Antibody Fv Design Against a Streptomyces Acyl Carrier Protein, Step by Step

The target is an acyl carrier protein from Streptomyces, possibly one domain of it.

Target sequence: MTTDPTAMRILAEITAMLVQTVGDEFLLAEEVTFDTTFNEDLALESIEFVALAELLRQRYGAAADLISFLAEKDMEEILALTVGDLVAHISGTPVSAPAA

Starting antibody, heavy and light chains, each numbered sequentially as shown: VH: QVQLLESGGKLVKPGGSLRLSCAASGFTFSPRAMIWIRQAPGKGLEWISYISKSGDVAIYADSLMGRFTISRDNAKNSLYLQMNSLRTEDTAVYYCARQDVYVNDDFAIVFNLQHWGQGTLVTVSS VL: DIVMTQSPLSLPVTPGEPASISCRSSQSLVFFGGNSQLEWYLQKPGQSPQLLIYLASNRASGVPDRFSGSGSGTDFTLKISRVEAEDAGVYYCMQSVQIQFTFGGGTKVEIK

Structure prediction before any mutation:
């Protein structure tokens, strides 16, 4: 429940990028949460994925390089990848783990 | 050169147990997920198990019904398959394979099996 | 499970002639990023499988350009433009859109 303010800002920025690339007829901003999955929920097409990658690089620089980010992951992590995982990567703060 | 070498396949009776090993060399083992795939004589290929690079996630084909356990020892560059309650339908050549995961220049995510071992034959017969 | 259906089961081919193998999946193999997670493998007699094609149409390193893959979604084709004797073996399609990979039943290519 408690969420880092930096993570919330980044989530809002990524949400805006996603709505811009997919279109608001297919994706509403309030539907995007930290738990939104890339594979099942977003299912981005090639053009959308490339557009998102460019927007992320422009906003956050090399820290948001999707190629490097995905290359670190096992297949099961990519299949389960969430917007929250991306937010954590950009902010340097993990958001996917339950509180210990 | 990337090499995967399975061992431990032999003749066992139904209900028996057997542990297979896969020795990896020519690459850094610890950051790589690994897979077991089997092939019954004269039949096709069947994925049977996956293990994440850390060993914390293991996934199995439902057809195994909990009888097999995949594990790894990253310090020894080794992958294992513990097979219990063996049945005649488990007769197969067992391959280990390295799971390759990468993103190409066109932002395509690739999951492929470029490196396979030579296989080890398990025969389950009375 | 995603079912992969190959045809034909057996394909005798005269050297130098083309060959075509069909693969159909029970579900779409499109993964986020828009590509179909479909691979082709060749298992030559007495050998382990070797990767030929990934992402439906990309040749793996060292694979001759006489091999080409096409298709997307649920219907896929492997073509060999001019079959050579070394191409004999069993060809398998495989989906990698889910953790549990599933293979087609295989197509045995025989050189007449």
């Amino acid at each position: 429940m408690t969420t880092d303010p930096t993570a919330m800002r980044i989530l809002a920025e990524i949400t805006a990028m996603l709505v811009q690339t997919v279109g608001d007829e297919f994706l509403l901003a309030e539907e995007v949460t930290f738990d939104t999955t890339f594979n099942e929920d977003l299912a981005l097409e090639s053009i959308e994925f490339v557009a998102l990658a460019e927007l992320l690089r422009q906003r956050y620089g090399a820290a948001a390089d999707l190629i490097s980010f995905l290359a670190e992951k096992d297949m099961e992590e990519i299949l389960a990848l969430t917007v929250g995982d991306l937010v954590a990567h950009i902010s340097g703060t993990p958001v996917s783990a339950p509180a210990a | 050169q990337v090499q995967l070498l399975e061992s431990g396949g032999k003749l066992v009776k139904p209900g028996g147990s057997l542990r297979l090993s896969c020795a990896a060399s020519g690459f850094t083992f610890s950051p790589r997920a690994m897979i077991w795939i089997r092939q019954a004589p004269g039949k096709g290929l069947e994925w049977i198990s996956y293990i994440s690079k850390s060993g914390d996630v293991a996934i199995y084909a439902d057809s195994l019904m909990g009888r097999f356990t995949i594990s790894r020892d990253n310090a020894k560059n080794s992958l294992y398959l513990q097979m219990n309650s063996l049945r005649t339908e488990d007769t197969a050549v067992y391959y280990c394979a390295r799971q390759d995961v990468y993103v190409n220049d066109d932002f395509a995510i690739v999951f492929n099996l470029q490196h396979w071992g030579q296989g080890t034959l398990v025969t389950v017969s009375s | 499970d995603i079912v992969m259906t190959q045809s034909p089961l057996s394909l005798p081919v005269t050297p130098g002639e083309p060959a075509s193998i069909s693969c159909r999946s029970s579900q779409s193999l499109v993964f986020f990023g828009g590509n179909s997670q479909l691979e082709w493998y060749l298992q030559k007699p007495g050998q382990s499988p070797q990767l030929l094609i990934y992402l439906a149409s990309n040749r793996a390193s060292g694979v001759p350009d006489r091999f080409s893959g096409s298709g997307s979604g649920t219907d896929f084709t492997l073509k060999i433009s001019r079959v050579e004797a070394e191409d004999a073996g069993v060809y398998y399609c495989m989906q990698s859109v889910q953790i549990q990979f599933t293979f087609g039943g295989g197509t045995k290519v025989e050189i007449k």

Every structure and binding effect described here is computed; none of these antibodies has been made or tested.

The first step makes two substitutions in the first light-chain loop, F31Y and G33D, and predicted binding is much weaker. In the template, light Phe31 packs against target Asn39, Ile78 and Leu79, while the backbone of light Gly33 hydrogen-bonds with the backbones of target Leu44 and Ser46. Tyr31 loses Asn39, and Asp33 keeps only the Ser46 bond while touching target Phe49. Heavy Lys53 gains a salt bridge with target Glu77, but this does not compensate. Asp33 probably suffers from its negative charge, since target Glu45 lies between the two residues that Gly33 holds. The template is unchanged.

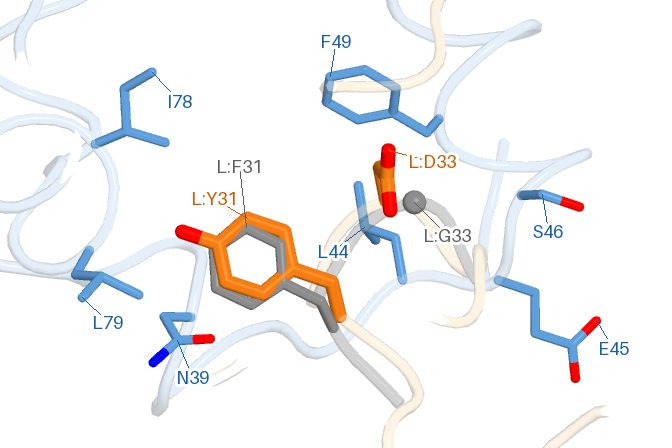
Light F31Y and G33D beside target Asn39, Leu44, Glu45, Ser46, Phe49, Ile78 and Leu79, with the old side chains gray, the new ones orange and the target's residues blue. These views use one predicted model apiece and draw its polar contacts as dashes; only those that persist from model to model count as bonds in the text.

The second step keeps light F31Y but pairs it with light G33S. Predicted affinity falls, though less than with Asp33. Tyr31 now packs only on target Leu79. Ser33 retains the backbone pairing with target Ser46 and adds a second hydrogen bond to it from its own backbone, but the one to Leu44 is gone. As the two steps differ only at light 33, the comparison suggests that a small neutral side chain is tolerated better there than a charged one. The template stays.

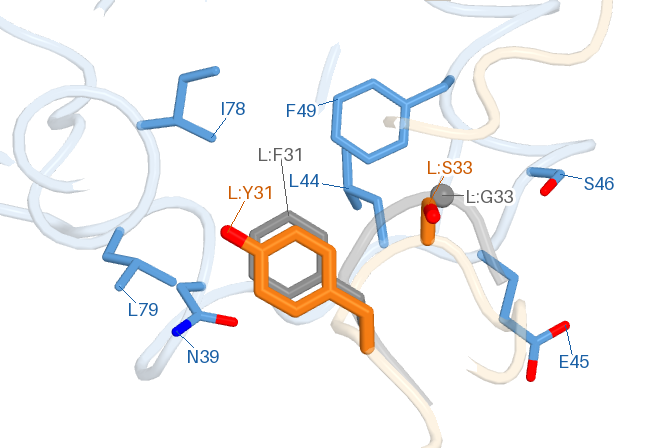
Light F31Y and G33S beside target Asn39, Leu44, Glu45, Ser46, Phe49, Ile78 and Leu79.

Next come heavy D105P, in the third heavy-chain loop, and light F31L; together they are computed to be favorable. Heavy Asp105 has no lasting contact with the target, and Pro105 only grazes target Val50 and Ile67. Light Leu31 touches Asn39 and Leu79 more lightly than Phe31 did. The gains lie nearby: heavy Val103 reaches target Ala71, heavy Phe107 reaches Leu66, and the backbone of heavy Asp106 hydrogen-bonds to Ser46. Removing a negative charge near a greasy patch may help, but the pair cannot be separated. Both substitutions carry forward in the new template.

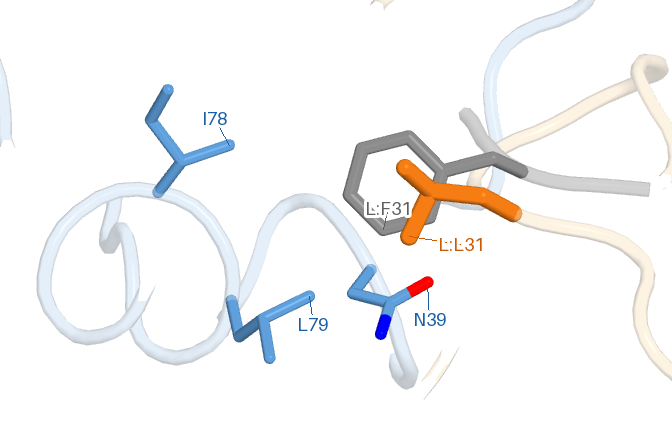
Light F31L beside target Asn39, Ile78 and Leu79.

The fourth step changes four residues at once: heavy V103I, F107N and F111V, and light F32L. Predicted binding is much weaker, and the model finds no reliable arrangement of the complex, so the new contacts cannot be read. In the template, heavy Phe107 fills a hydrophobic pocket formed by target Phe49, Val50, Ala53, Leu66, Ile67 and Leu70. Heavy Val103 packs beside it, heavy Phe111 lies on Met75 and Ile78, and light Phe32 covers Phe38, Asn39, Phe49 and Ile78. A polar Asn in the pocket is a likely contributor, though the blame cannot be divided. The template stands.

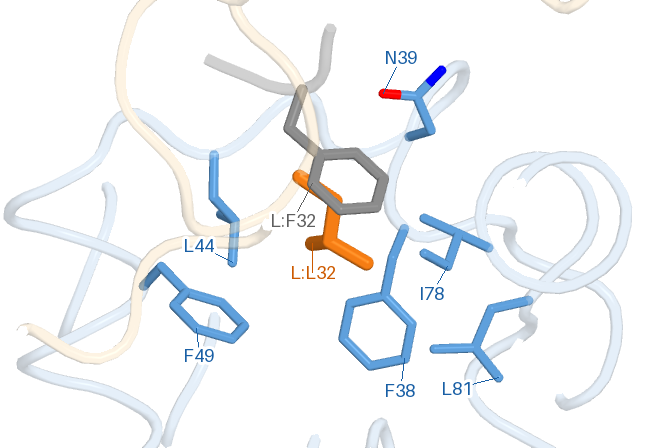
Light F32L beside target Phe38, Asn39, Leu44, Phe49, Ile78 and Leu81.

Another four-part step combines heavy P31D, V57T and Q114P with light F32M. Predicted affinity rises. Heavy 31 and 114 have no lasting contact before or after. Thr57 packs on target Glu76 just as Val57 did, and light Met32 keeps every contact of Phe32, including its backbone hydrogen bond to Asn39. Light Gly33 also regains its backbone bond with Ser46. Met is long and hydrophobic enough to replace Phe here, but the contacts do not show which substitution brings the gain. All four enter the template.

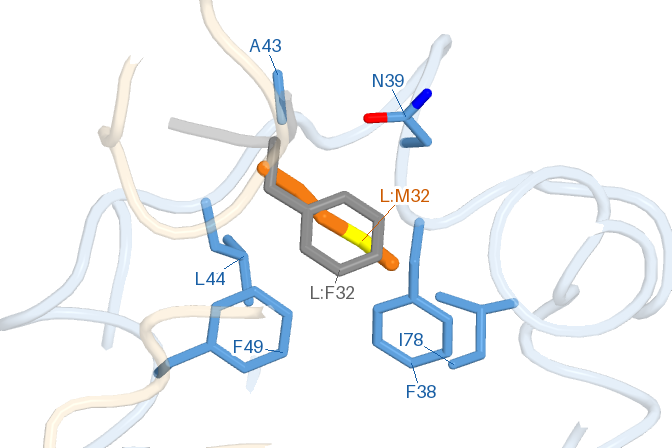
Light F32M beside target Phe38, Asn39, Ala43, Leu44, Phe49 and Ile78.

Heavy Y50N and S52V, in the second heavy-chain loop, are then tried with light V97I, and the set is computed to be strongly unfavorable. Tyr50 both packs on target Glu76 and hydrogen-bonds to it; Asn50 does neither. Val52 now packs on Asp74, where Ser52 made only slight contact, while heavy Lys53 loses its backbone hydrogen bond to that same Asp74. Light Ile97 touches the target as lightly as Val97 did. The shorter Asn probably cannot replace Tyr's reach. The template is kept.

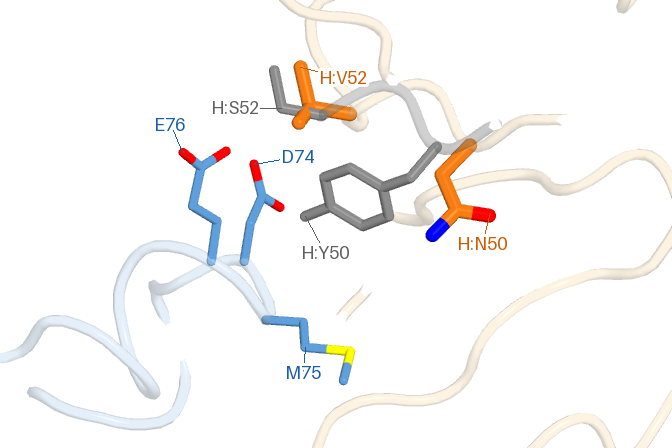
Heavy Y50N and S52V beside target Asp74, Met75 and Glu76.

The seventh step joins heavy Y50F and I109V with light L31K and I99V; predicted binding is weaker. Phe50 still packs on target Glu76 but, lacking the hydroxyl, loses the hydrogen bond, a plausible part of the cost. Val109 keeps its contact with Ile78. Lys31 packs on Asn39 and forms a salt bridge with target Glu40, yet the set as a whole still loses. Light Val99 holds Met75 and Glu76 but gives up Leu79. None of the four is adopted.

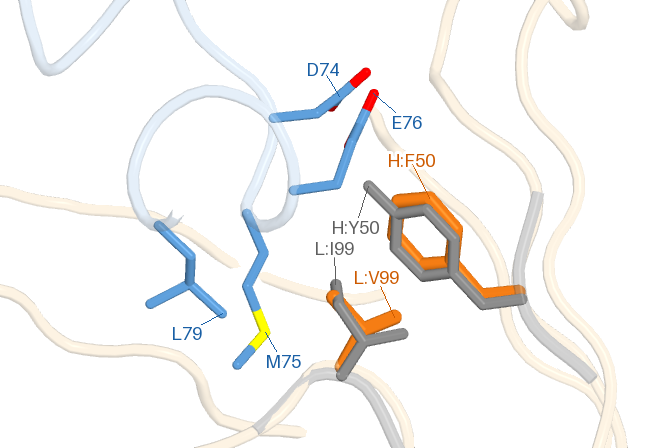
Light I99V and heavy Y50F beside target Asp74, Met75, Glu76 and Leu79.

Light I99V returns, now with heavy R32K, and predicted affinity is essentially unchanged. Heavy 32 has no lasting contact with either side chain, and both carry a positive charge. Val99 again packs on target Met75 and Glu76 without Leu79. Losing one methylene group from a hydrophobic side chain thus appears to cost little here. With no gain, the template is retained.

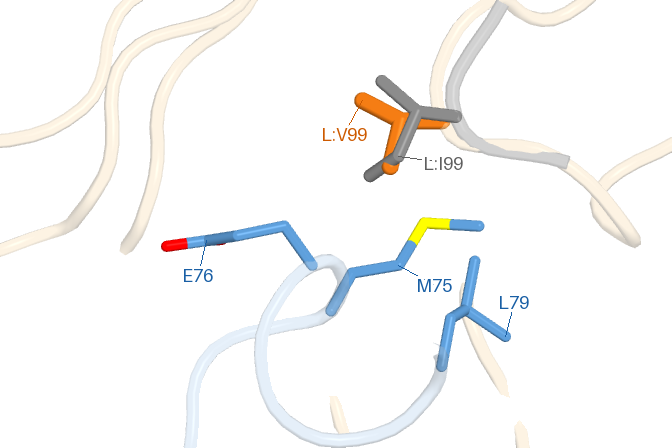
Light I99V beside target Met75, Glu76 and Leu79.

Three heavy-chain substitutions follow, Y50S, S52K and I109L, and predicted affinity decreases sharply. The model gives no dependable placement for this variant, so only the lost template contacts can be discussed: Tyr50 packing on and hydrogen-bonding to target Glu76, Ser52 lightly touching Asp74 and Glu76, and Ile109 packing on Ile78. Ser50 is much smaller than Tyr and has no aromatic ring, which may explain part of the loss. The template does not change.

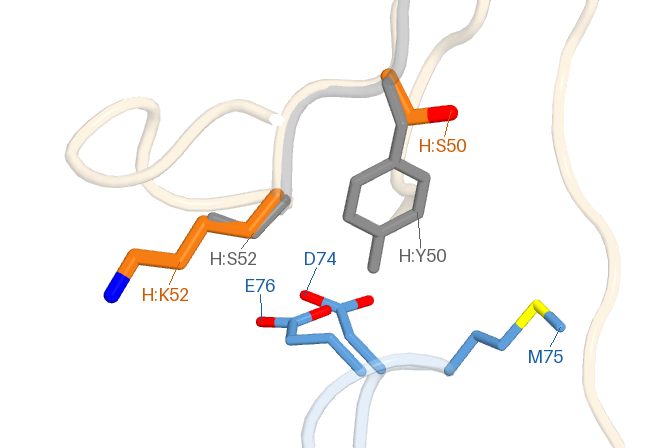
Heavy S52K and Y50S, laid onto the earlier design's pose, beside target Asp74, Met75 and Glu76.

Heavy T57Y, Q99Y and V103M form the tenth step, for which predicted binding is much weaker. Again the predicted complex is too uncertain to interpret. In the template, Thr57 packs on target Glu76, Gln99 on Met75, and Val103 on Ile67, Leu70 and Ala71. All three replacements are larger, so crowding is a reasonable suspicion, but no single one can be blamed. The template remains.

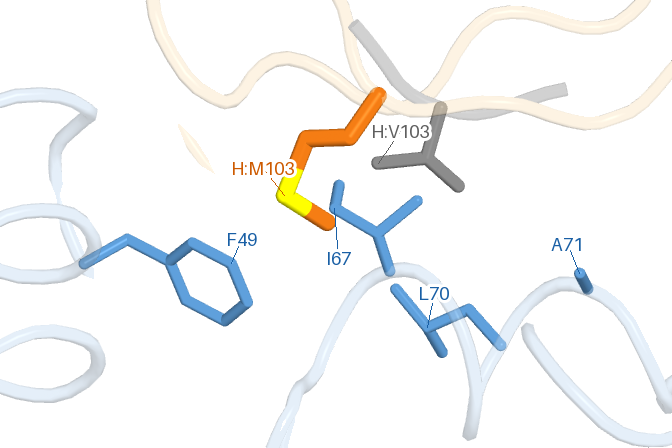
Heavy V103M beside target Phe49, Ile67, Leu70 and Ala71.

Heavy F107M is next, together with light F101Y, and the pair is computed to be unfavorable. Met107 stays in the pocket with target Phe49, Val50, Leu66 and Ile67 but loses Ala53 and Leu70. Light Tyr101 packs on Met75 as Phe101 did, and heavy Thr57 gains a hydrogen bond to Glu76. Met is hydrophobic but not aromatic, and it probably fills the pocket less completely than Phe. Both substitutions are dropped.

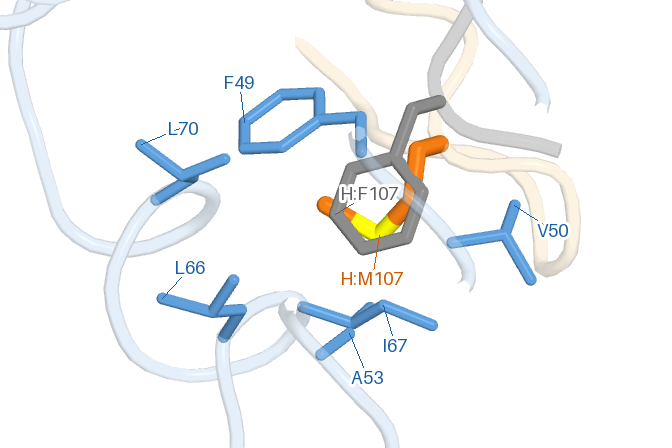
Heavy F107M beside target Phe49, Val50, Ala53, Leu66, Ile67 and Leu70.

The same pocket residue changes again in a set of heavy Y50F, I59L and F107G. Predicted affinity falls steeply. Gly107 only brushes target Phe49, leaving the rest of the pocket empty. Phe50 loses the hydrogen bond to Glu76, and Leu59 loses the faint touch Ile59 had there. The backbone hydrogen bond from heavy Asp106 to Ser46 disappears too. The missing side chain at 107 is the likeliest main cause, though Y50F may add to it. The template is untouched.

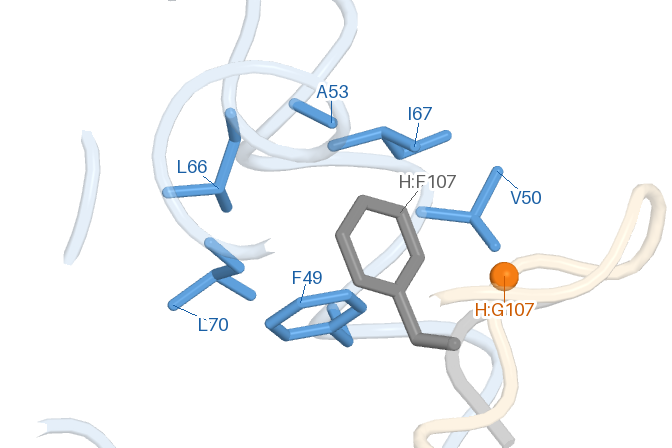
Heavy F107G beside target Phe49, Val50, Ala53, Leu66, Ile67 and Leu70.

Step thirteen pairs heavy F111H with light G33Y, and predicted binding is much weaker, with no trustworthy pose to examine. Heavy Phe111 packs on target Met75, Ile78 and Leu79 in the template, a greasy surface that suits a polar His poorly. Light Gly33 makes its paired backbone bonds with Leu44 and Ser46, where a bulky Tyr may not fit. Either change could be responsible. The template carries on.

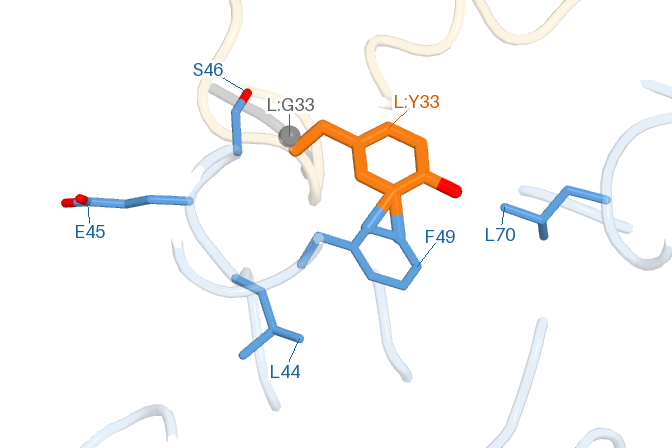
Light G33Y beside target Leu44, Glu45, Ser46, Phe49 and Leu70.

Heavy F107H and F111S are now combined with light L31W; predicted affinity decreases greatly. Once more the model offers no clear picture of the complex. Two hydrophobic aromatic residues give way to polar ones, at the pocket and on the Met75, Ile78 and Leu79 surface, which probably weakens both. The effect of Trp31, replacing a Leu that only skims target Asn39 and Leu79, cannot be isolated. The template holds.

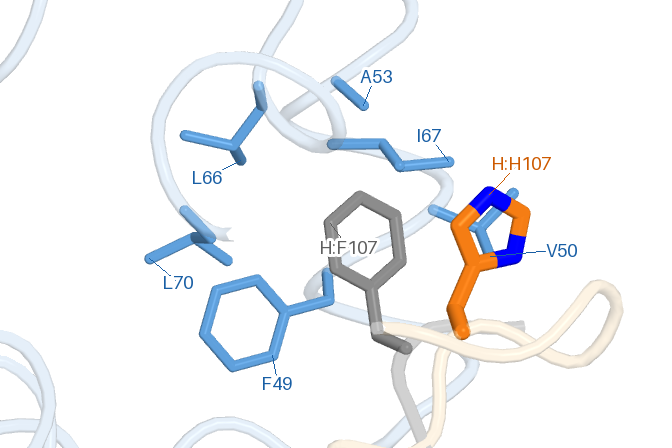
Heavy F107H, laid onto the earlier design's pose, beside target Phe49, Val50, Ala53, Leu66, Ile67 and Leu70.

In the fifteenth step, heavy T57N joins light G33I and S96A, a combination computed to be strongly unfavorable. Asn57 hydrogen-bonds to target Glu76, and Ile33 packs on Ser46 and Phe49, but the backbone bond with Leu44 is lost. Heavy Phe107 also loses Leu66 and Leu70, and heavy Asp106 its bond to Ser46. Light Ala96 skims Met75 as Ser96 did. The bulk of Ile33 may disturb the fit. The template is not replaced.

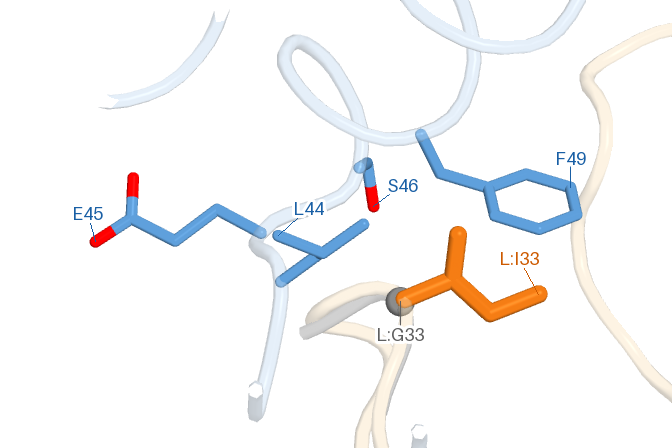
Light G33I beside target Leu44, Glu45, Ser46 and Phe49.

Step sixteen brings together heavy Y102R, light S36N and light I99V, and predicted binding is stronger. Neither heavy 102 nor light 36 has a lasting contact before or after, and Val99 again keeps target Met75 and Glu76 while giving up Leu79. The contacts therefore do not explain the gain. Arg102 adds positive charge opposite a target rich in acidic residues, which may help at a distance, but this is not isolated. All three substitutions are carried forward.

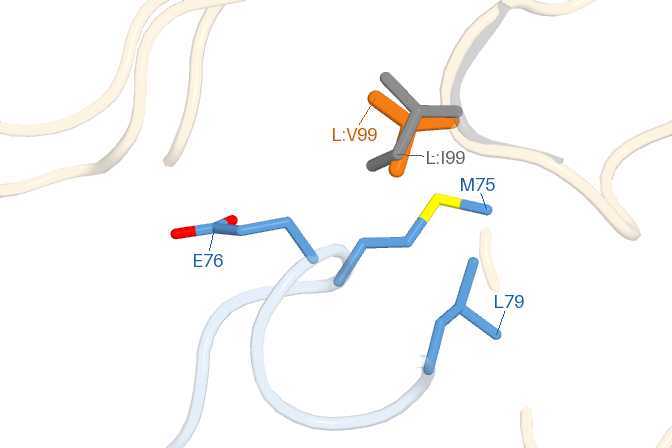
Light I99V beside target Met75, Glu76 and Leu79.

This last template is the overall best, with predicted binding much stronger than that of the starting antibody.

Final design: VH: QVQLLESGGKLVKPGGSLRLSCAASGFTFSDRAMIWIRQAPGKGLEWISYISKSGDTAIYADSLMGRFTISRDNAKNSLYLQMNSLRTEDTAVYYCARQDVRVNPDFAIVFNLPHWGQGTLVTVSS VL: DIVMTQSPLSLPVTPGEPASISCRSSQSLVLMGGNNQLEWYLQKPGQSPQLLIYLASNRASGVPDRFSGSGSGTDFTLKISRVEAEDAGVYYCMQSVQVQFTFGGGTKVEIK

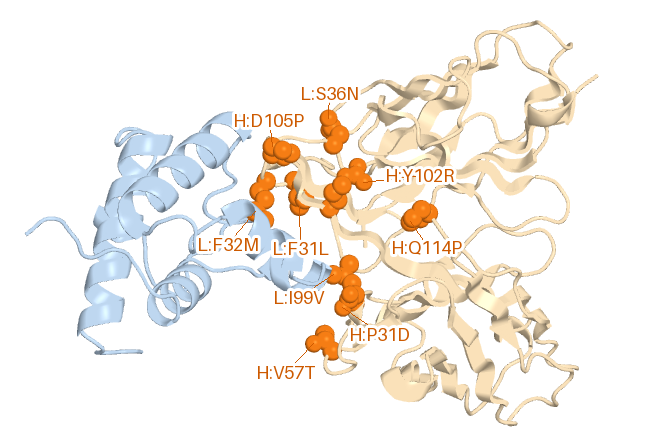
The whole final complex, with the target pale blue, the antibody pale orange and the side chains that differ from the start shown as orange spheres.

For this target, the predictions favor a large hydrophobic aromatic side chain in the pocket lined by Phe49, Val50, Ala53, Leu66, Ile67 and Leu70. Heavy Phe107 fills that role, and Asn, Met, Gly and His all appear in weaker sets. Heavy Phe111 seems to do similar work on Met75, Ile78 and Leu79, where sets with Val, His or Ser fail, always alongside other changes. Heavy Val103 is best left alone on present evidence, since the sets with Ile and Met both lose.

At the acidic edge, heavy Tyr50 offers both packing and a hydrogen bond to Glu76, and every set that replaces it is weaker. Heavy Lys53, never varied, suits this edge: its side chain hydrogen-bonds to the backbone of Glu72, and its own backbone to Asp74. Heavy 57 accepts Thr, while the sets with Tyr or Asn there do poorly.

On the light chain, position 33 favors Gly: Asp, Ser, Tyr and Ile all come with losses, and Asp is worse than Ser in a direct comparison. Position 32 wants a long hydrophobic side chain such as Met, and position 99 accepts either Ile or Val. Leu31 belongs to the best design, but its own contribution is unresolved.

What to avoid, then, is polarity or lost volume in the hydrophobic pocket, bulk or negative charge at light 33, and loss of the Tyr50 contacts. Some gains came with substitutions that never touch the target, so contacts alone do not account for everything the predictions reward.